The target is a DUF488 domain-containing protein from Rhodobacterales.

Target sequence: MNKLYTIGYEGANVDQLIETLVNLNVKLLADVRELPLSRKKGLSKNALNEKLNEAGIEYRHYKKLGDPKPGRDAAKSGDFVTFERIFYEHMSKPGTREALSDLLKVASTKLTCMMCFERCATHCHRSIIADEAIEAGFEVFNLIADRPEKYLLNDFSIPRHNPRESLTAAE

Starting minibinder sequence: MEDYDDAVIDAVEELARRVDRDDWSDEQVDRMYRLFAAVRRRLRRAGRRRFTDAQYADVRREV

This is the structural model for those sequences.
């Protein structure tokens, strides 16, 4: 069974993020932000790539798997129906399908974690990507970046992502 | 607590999209935020709401 992690760095710094990935033996971070920019030191594309490589973790940016600005704006305003419609449409584009296929191929060869901003995956585009990965036979688990020590505990169970019923499917 | 309002955040993202570039350093990202925040303050003092194309071009040159 192929495993895929997801993570969001909201509420964490780059050192906590990297420590989390190291504690779980992640070998590749797949950055699924459309714009890989952050006010947080070390979390914009080039700085993050450098720090990950220092920790033995490969970095890949999947810009085409990012949430387009209208989708981000809809989610920010709490309009999750519009967000889902926009991102499902985006996921149907040939270029996006190619990027998804590449992500899943890479994730089948080495332990991969996909990353965006939001701490909670519930209304983040990474949950829709996770649904696609589950359809392809992956088991998906949602990480948080601000408590890396939790992943060393014997009793801690990492939350498994379960496919969501789409809000737009009720139409 | 956020350091910048949504208008500044949106402007930084719009500049990155206009120049079609993803490889900004931490220093360049911080500089974009500071520059747009300064423009935002001037816009508010002048009673203006939107960043102009000239303002985007000015920030691009200084980053």
């Amino acid at each position: 069974m192929n495993k895929l992690y997801t993570i969001g760095y909201e509420g964490a710094n780059v050192d906590q993020l990297i420590e989390t990935l190291v504690n779980l033996n992640v070998k590749l971070l797949a950055d699924v932000r459309e714009l890989p920019l952050s006010r947080k030191k070390g979390l914009s594309k080039n700085a993050l790539n450098e720090k990950l490589n220092e920790a033995g973790i490969e970095y890949r940016h999947y810009k085409k798997l990012g949430d387009p600005k209208p989708g981000r704006d809809a989610a920010k305003s709490g309009d999750f129906v519009t967000f889902e419609r926009i991102f499902y449409e985006h996921m149907s584009k040939p270029g996006t399908r190619e990027a998804l296929s590449d992500l899943l191929k890479v994730a089948s060869t080495k332990l991969t974690c996909m990353m965006c901003f939001e701490r909670c995956a519930t209304h983040c585009h990474r949950s829709i990507i996770a649904d696609e990965a589950i359809e392809a036979g992956f088991e998906v688990f949602n990480l948080i970046a601000d408590r890396p020590e939790k992943y060393l505990l014997n009793d801690f169970s990492i939350p498994r992502h379960n496919p969501r019923e789409s809000l737009t499917a009720a139409e | 607590m956020e350091d910048y309002d949504d208008a500044v955040i949106d402007a930084v993202e719009e500049l990155a999209r206009r120049v079609d570039r993803d490889d900004w350093s931490d220093e360049q990202v911080d500089r974009m935020y500071r520059l747009f925040a300064a423009v935002r303050r001037r816009l508010r003092r002048a009673g203006r709401r939107r960043f102009t194309d000239a303002q985007y071009a000015d920030v691009r040159r200084e980053v």

All structures and outcomes here come from computational prediction, and none has been tested in an experiment.

## Mutant 1: positions 5 and 13

Two replacements in the binder's first helix, aspartate 5 to tyrosine and glutamate 13 to lysine, are predicted to destabilize the complex severely. In the starting design, Asp5 has no lasting contact with the target, while Glu13 rests against the target's Leu35 and forms a salt bridge with its Arg72. Lysine cannot keep that bridge, but the mutant has no reliable binding pose to examine, and the loss cannot be assigned to either replacement. The starting design remains the best so far.

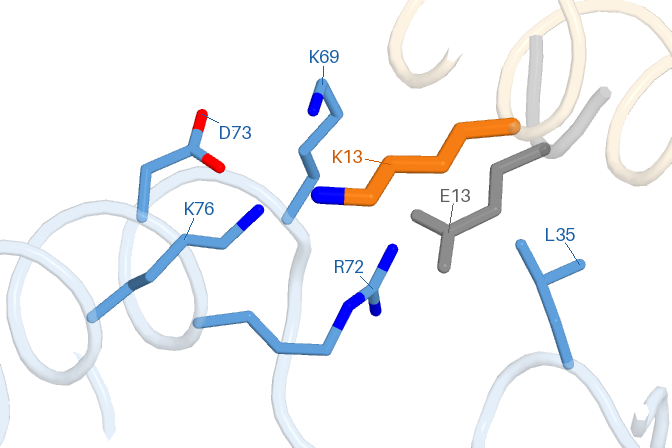
Glutamate 13 to lysine, overlaid on the earlier pose near Leu35, Arg72 and Lys76, with the old side chain in gray, the new one in orange and target residues in blue. Here and below, any dashes link polar atoms that lie close in one sampled model; only those that persist from model to model count as bonds in the text.

## Mutant 2: positions 9 and 13

With isoleucine 9 to aspartate and glutamate 13 to lysine, both in the first helix, the design is expected to be a stronger binder. Ile9 has no regular partner, whereas Asp9 just reaches the target's Lys76, where a negative charge may be welcome. Lys13 gives up the salt bridge to the target's Arg72 but still lies against Leu35, as the hydrocarbon stretch of a lysine allows. The bridge is evidently dispensable in this setting, although the modest new contact does not fully explain the gain. Both replacements are carried forward.

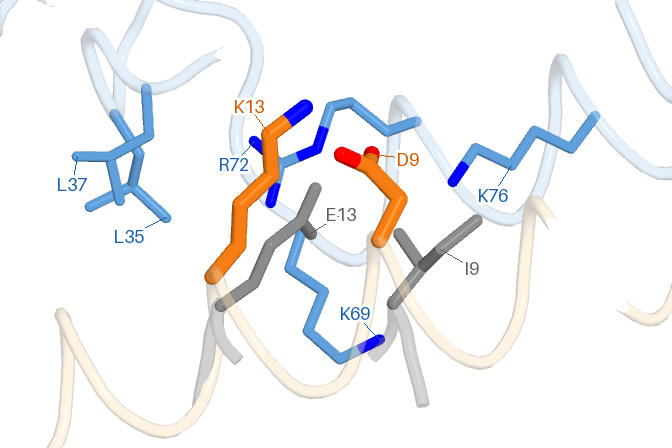
Glutamate 13 to lysine and isoleucine 9 to aspartate, with the target's Leu35, Arg72 and Lys76.

## Mutant 3: positions 9, 13 and 14

This mutant combines aspartate 9 to serine, lysine 13 to glutamate and glutamate 14 to tyrosine, and is expected to be a weaker binder than the best design so far. Ser9 loses the light contact with the target's Lys76, and position 14 has no steady partner before or after. Glu13 lies against the target's Leu35 and Lys69 and recovers the Arg72 salt bridge, but it also sits near the like charge of Glu34.

Elsewhere, the binder's Arg17 leaves the target's Lys69, and its Asp22 trades a salt bridge with Lys63 for one with Lys45. Repulsion from Glu34 may offset the recovered bridge, but too much changes to single out a cause. None of the replacements is kept.

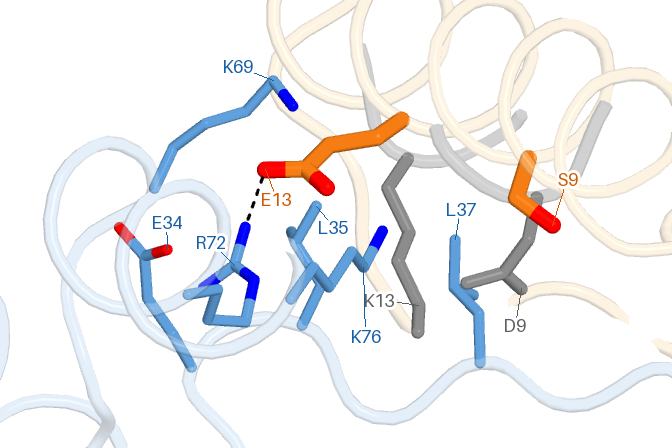
Lysine 13 to glutamate and aspartate 9 to serine, with the target's Glu34, Leu35, Lys69, Arg72 and Lys76.

## Mutant 4: positions 22 and 33

Aspartate 22 to serine, together with tyrosine 33 to leucine, is predicted to destabilize the complex greatly. Asp22, in the loop between the binder's first two helices, sits against the target's Pro36 and pairs with Lys63. Tyr33, in the second helix, leans on the target's Arg39. Serine removes the charge needed for the salt bridge and leucine removes the flat ring, so either could be costly. No dependable pose emerges, and both are dropped.

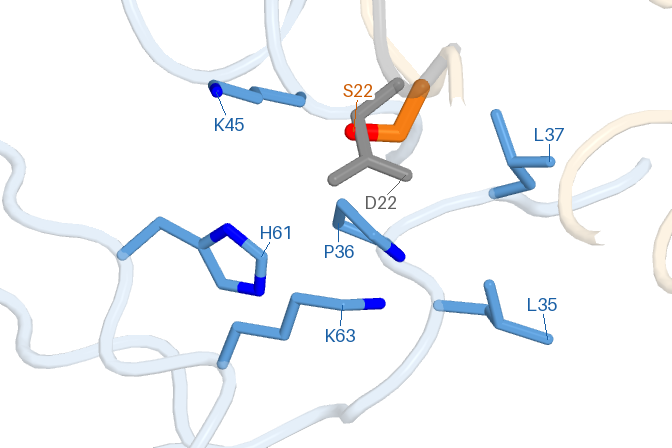
Aspartate 22 to serine, with the target's Pro36, Lys45 and Lys63.

## Mutant 5: positions 23 and 33

A much weaker binder is expected from aspartate 23 to glycine combined with tyrosine 33 to phenylalanine. The binder's Asp23 makes a backbone hydrogen bond to the target's Asn46. Glycine could in principle keep such a bond, but its flexibility may loosen the loop. Phenylalanine retains the ring that meets the target's Arg39 and lacks only the hydroxyl. The mutant's placement is too uncertain to distinguish these effects, and the best design so far is unchanged.

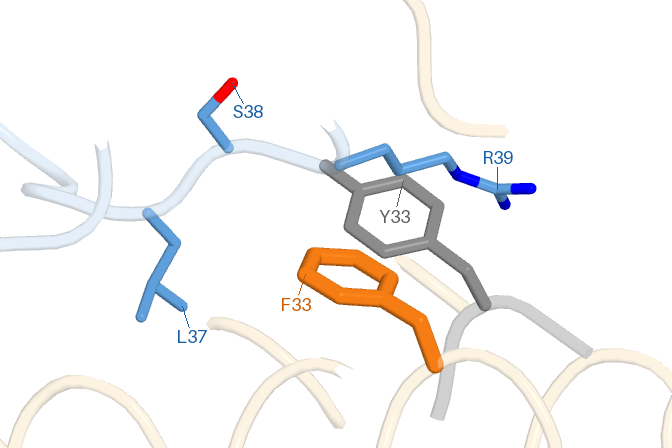
Tyrosine 33 to phenylalanine, with the target's Leu37, Ser38 and Arg39.

## Mutant 6: position 17

Arginine 17 to glutamine, alone in the first helix, leaves the predicted stability of the complex about the same. Arg17 forms a salt bridge with the target's Glu34 and touches Lys69, but also brings its positive charge close to Arg72. The neutral Gln17 loses all of this and only grazes the target's Leu35. Attraction and repulsion may roughly cancel at this position. The replacement is not adopted.

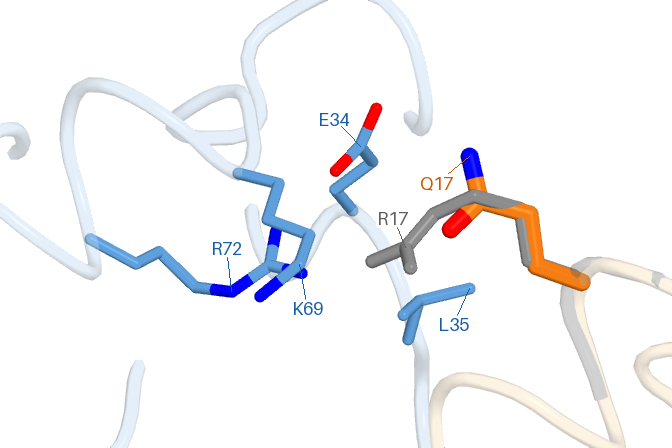
Arginine 17 to glutamine, with the target's Glu34, Leu35, Lys69 and Arg72.

## Mutant 7: position 23

The loop replacement aspartate 23 to glutamate is expected to make neither a stronger nor a weaker binder. In place of the backbone hydrogen bond to the target's Asn46, the longer Glu23 lies along Lys45 and Asn46 and forms a salt bridge with Lys45. This looks like an even exchange of one polar interaction for another, and Asp23 stays.

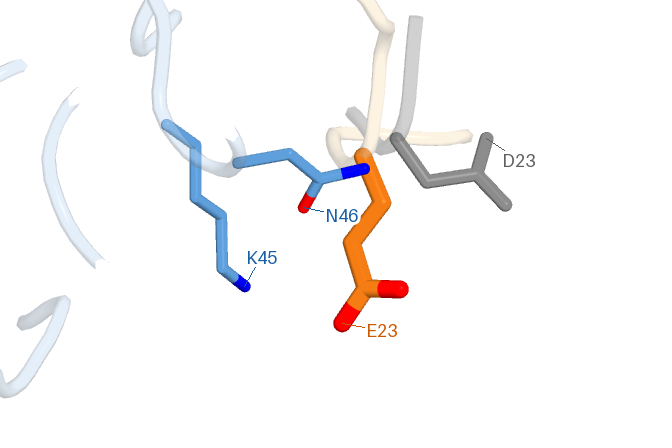
Aspartate 23 to glutamate, with the target's Lys45 and Asn46.

## Mutant 8: positions 13, 14 and 17

Lysine 13 to valine, glutamate 14 to arginine and arginine 17 to glutamine are together predicted to destabilize the complex sharply. No credible pose remains. Since Gln17 is tolerated alone, suspicion falls on the other two replacements or on the combination. Valine is short and branched, less suited to a helix than lysine, and may not reach the target's Leu35. Glu14 has no steady target contact, but arginine there adds positive charge to a helix that faces several basic target residues. All three are discarded.

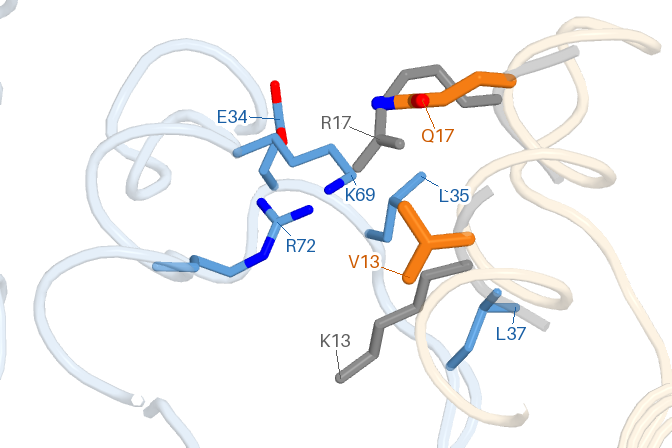
Arginine 17 to glutamine and lysine 13 to valine, with the target's Glu34, Leu35, Lys69 and Arg72.

## Mutant 9: position 17

For arginine 17 to alanine, predicted binding is essentially unchanged. Ala17 makes no lasting contact, so the salt bridge to the target's Glu34, the contact with Lys69 and the unfavorable approach to Arg72 all disappear. Taken with the glutamine result, this suggests that Arg17 contributes little on balance. The best design so far retains the arginine.

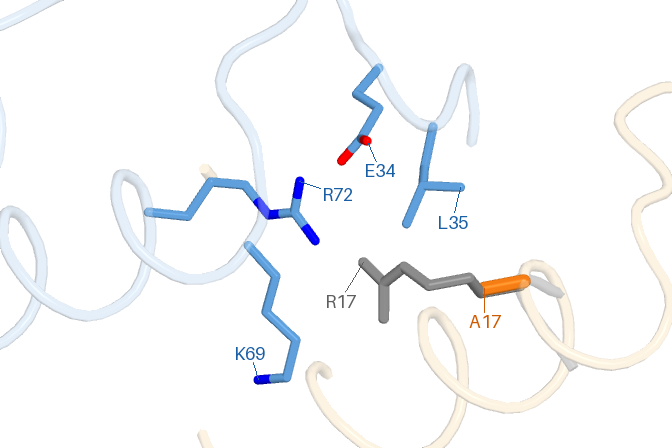
Arginine 17 to alanine, with the target's Glu34, Leu35, Lys69 and Arg72.

## Mutant 10: positions 4, 5 and 20

Tyrosine 4 to phenylalanine, aspartate 5 to tyrosine and aspartate 20 to glycine are jointly predicted to stabilize the complex. Neither position 4 in the first helix nor position 20 in the loop holds a steady contact before or after the change. Tyr5, unlike the aspartate, settles against the target's Arg39, and an aromatic ring is a good partner for arginine's flat, charged end. Meanwhile the binder's Arg17 loses its contacts with Glu34 and Lys69.

The new ring contact is a plausible source of the gain, though Phe4 and Gly20 could act through the binder's own shape. Tyr5 and Lys13 also occur together in mutant 1, so their effect evidently depends on the surrounding sequence. All three replacements enter the best design so far.

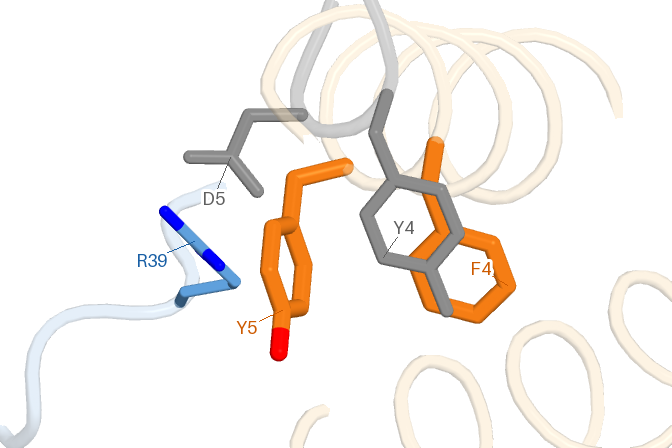
Aspartate 5 to tyrosine and tyrosine 4 to phenylalanine, with the target's Arg39.

## Mutant 11: positions 5, 23 and 26

The mutant carrying tyrosine 5 to phenylalanine, aspartate 23 to glutamate and aspartate 26 to tyrosine is expected to be a far weaker binder. Phe5 keeps only a faint contact with the target's Arg39. Glu23 again exchanges the Asn46 hydrogen bond for a salt bridge with the target's Lys45. In the second helix, Asp26 rests on the target's Ala47, whereas Tyr26 lies against Lys41.

Because Glu23 is neutral on its own in an earlier design, the looser contact at position 5 and the bulky, uncharged ring at 26 are the likelier causes. Nothing is carried forward.

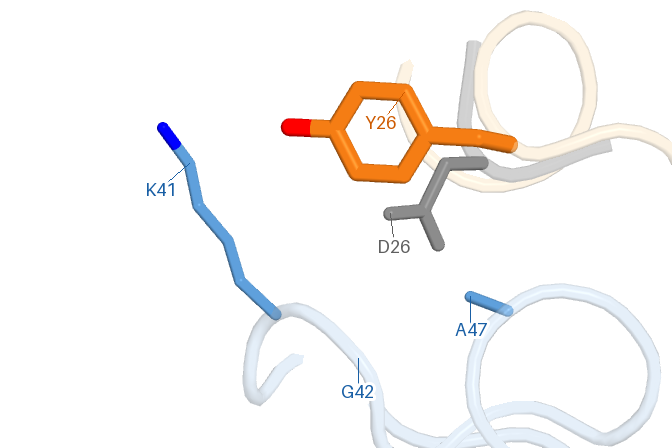
Aspartate 26 to tyrosine, with the target's Lys41, Gly42 and Ala47.

## Mutant 12: positions 23 and 33

Pairing aspartate 23 to alanine with tyrosine 33 to leucine is predicted to destabilize the complex heavily. In the best design so far, Tyr33 lies against the target's Ser38 and Arg39 and hydrogen bonds to the Arg39 backbone. A leucine side chain offers neither the ring nor a polar group. Alanine may also disturb the binder loop where Asp23 bonds to the target's Asn46. With no trustworthy pose, these explanations stay tentative, and both replacements are set aside.

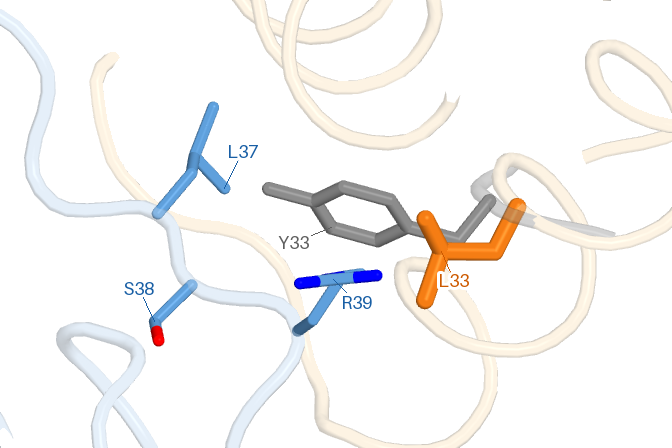
Tyrosine 33 to leucine, overlaid on the earlier pose beside the target's Leu37, Ser38 and Arg39.

## Mutant 13: position 26

On its own, aspartate 26 to glutamate is expected to give a stronger binder. Where Asp26 rests on the target's Ala47, Glu26 hydrogen bonds to the backbone of Gly42. The starting design makes a bond to Gly42 with aspartate, but it has lapsed in the best design so far. The extra methylene probably lets the carboxylate reach that backbone again while preserving the charge. This mutant becomes the best design so far.

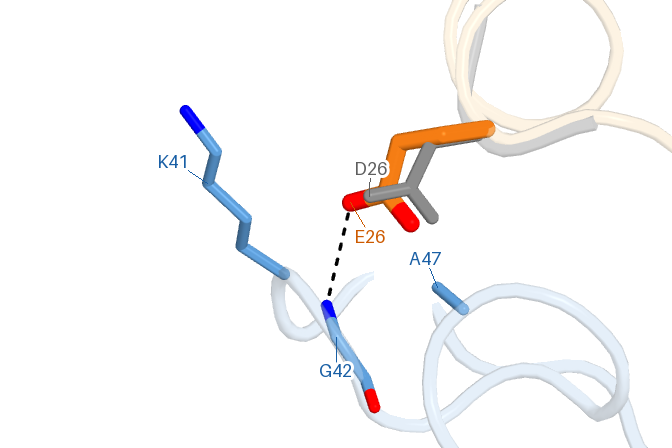
Aspartate 26 to glutamate, with the target's Lys41, Gly42 and Ala47.

## Mutant 14: positions 13 and 33

A large predicted destabilization of the complex follows from lysine 13 to glutamate with tyrosine 33 to phenylalanine. Glu13 stays against the target's Leu35 and regains the Arg72 salt bridge, and the binder's Asp9 gains another with Arg39. Phe33 still lies against the target's Ser38 and Arg39, but the hydrogen bond to the Arg39 backbone is gone.

The added salt bridges do not rescue the design, which suggests that the tyrosine hydroxyl matters. However, Glu13 also appears in the weaker mutant 3 and may share responsibility. Lys13 and Tyr33 are retained.

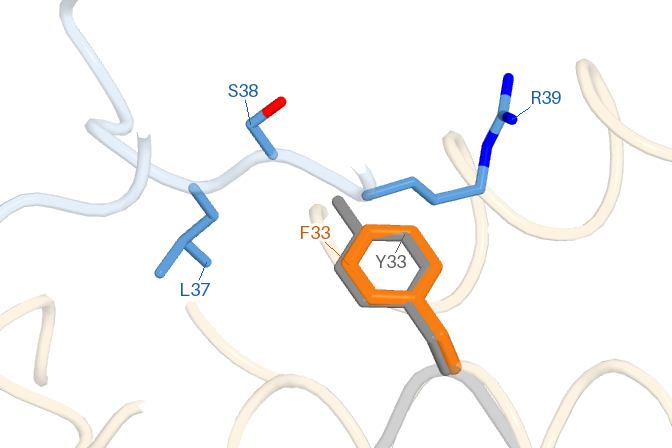
Tyrosine 33 to phenylalanine, with the target's Leu37, Ser38 and Arg39.

## Mutant 15: positions 24, 29 and 33

With tryptophan 24 to alanine, valine 29 to tyrosine and tyrosine 33 to threonine, a much weaker binder is expected. The loop residue Trp24 covers the target's Leu37 and makes a backbone hydrogen bond to Asn46, while Val29 in the second helix fits against the target's Ser44. Alanine strips away the large hydrophobic surface, tyrosine may crowd Ser44, and threonine is probably too short to reach the Arg39 backbone. The mutant finds no convincing pose and is not taken further.

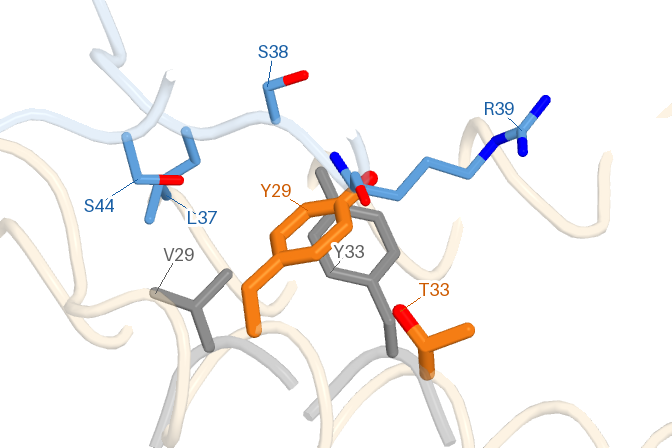
Valine 29 to tyrosine and tyrosine 33 to threonine, overlaid on the earlier pose near the target's Leu37, Ser38, Arg39 and Ser44.

## Mutant 16: positions 10 and 32

Aspartate 10 to tyrosine plus methionine 32 to asparagine is predicted to destabilize the complex by a wide margin. Tyrosine cannot replace the salt bridge from Asp10, in the first helix, to the target's Lys76. Met32, in the second helix, only brushes the target's Leu37, but a polar asparagine could weaken the helix or the binder's own packing. The pose is unreliable, so neither explanation is established, and both replacements are rejected.

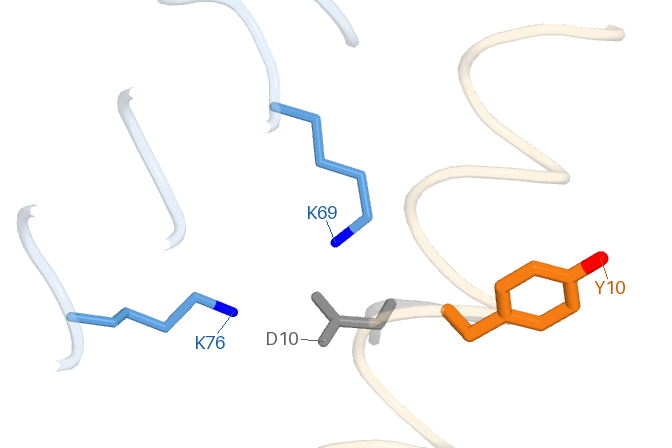
Aspartate 10 to tyrosine, overlaid on the earlier pose near the target's Lys69 and Lys76.

## Mutant 17: positions 13, 29 and 33

Lysine 13 to phenylalanine, valine 29 to histidine and tyrosine 33 to asparagine yield a design expected to be a far weaker binder. Rigid rings replace the flexible chain on the target's Leu35 and the compact one on Ser44, and may fit poorly. Asparagine can form hydrogen bonds but lacks tyrosine's reach and broad surface against the target's Ser38 and Arg39. No well-defined pose is available to separate these possibilities, and the best design so far stands.

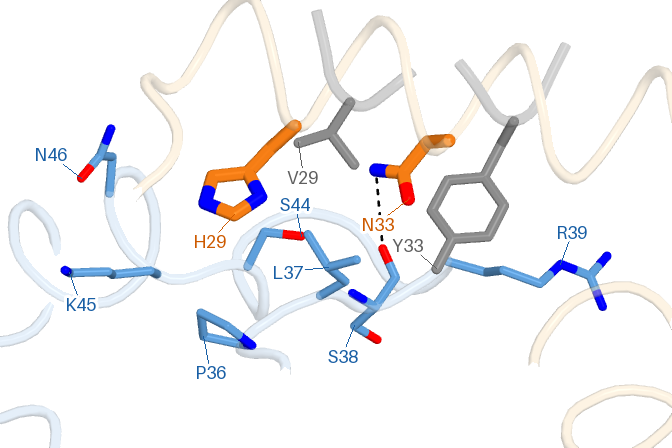
Valine 29 to histidine and tyrosine 33 to asparagine, with the target's Leu37, Ser38, Arg39 and Ser44.

## The final design

The best design overall is mutant 13, which carries Phe4, Tyr5, Asp9, Lys13, Gly20 and Glu26. It has a confidently modelled interface and is expected to be a much stronger binder than the starting design.

Final sequence: MEDFYDAVDDAVKELARRVGRDDWSEEQVDRMYRLFAAVRRRLRRAGRRRFTDAQYADVRREV

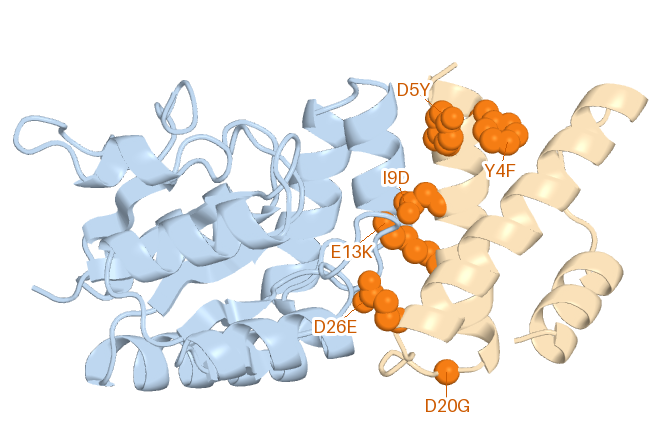
The whole final complex, with the target in pale blue, the binder in pale orange and side chains that differ from the start as orange spheres.

## What the predictions favor

The predictions favor a binder that follows the target's loop from Leu35 to Ser44, with tyrosines at binder positions 5 and 33 against Arg39. Tyr33 supplies both a ring and a hydrogen bond to the target backbone. Every mutant that replaces it is predicted to bind far more weakly, although it is never changed alone. Along the same target loop, the binder's Lys13 lies on Leu35, the large Trp24 on Leu37 and the small Val29 on Ser44.

Acidic side chains are favored at binder positions 10 and 22, opposite the target's Lys76 and Lys63, and at 26, where glutamate reaches the Gly42 backbone. Glu26 is the only gain traced to a single replacement. The binder's Asp23 and Trp24 make backbone hydrogen bonds to Asn46. Position 23 also accepts glutamate, and position 17 tolerates glutamine or alanine.

The predictions argue against shrinking Trp24 or Tyr33, removing the charge at 10 or 22, and placing rings at 13, 26 or 29, though all of these warnings come from combined replacements. They also give little reason to chase salt bridges for their own sake, since those made by Glu13, Arg17 and Glu23 bring no evident advantage.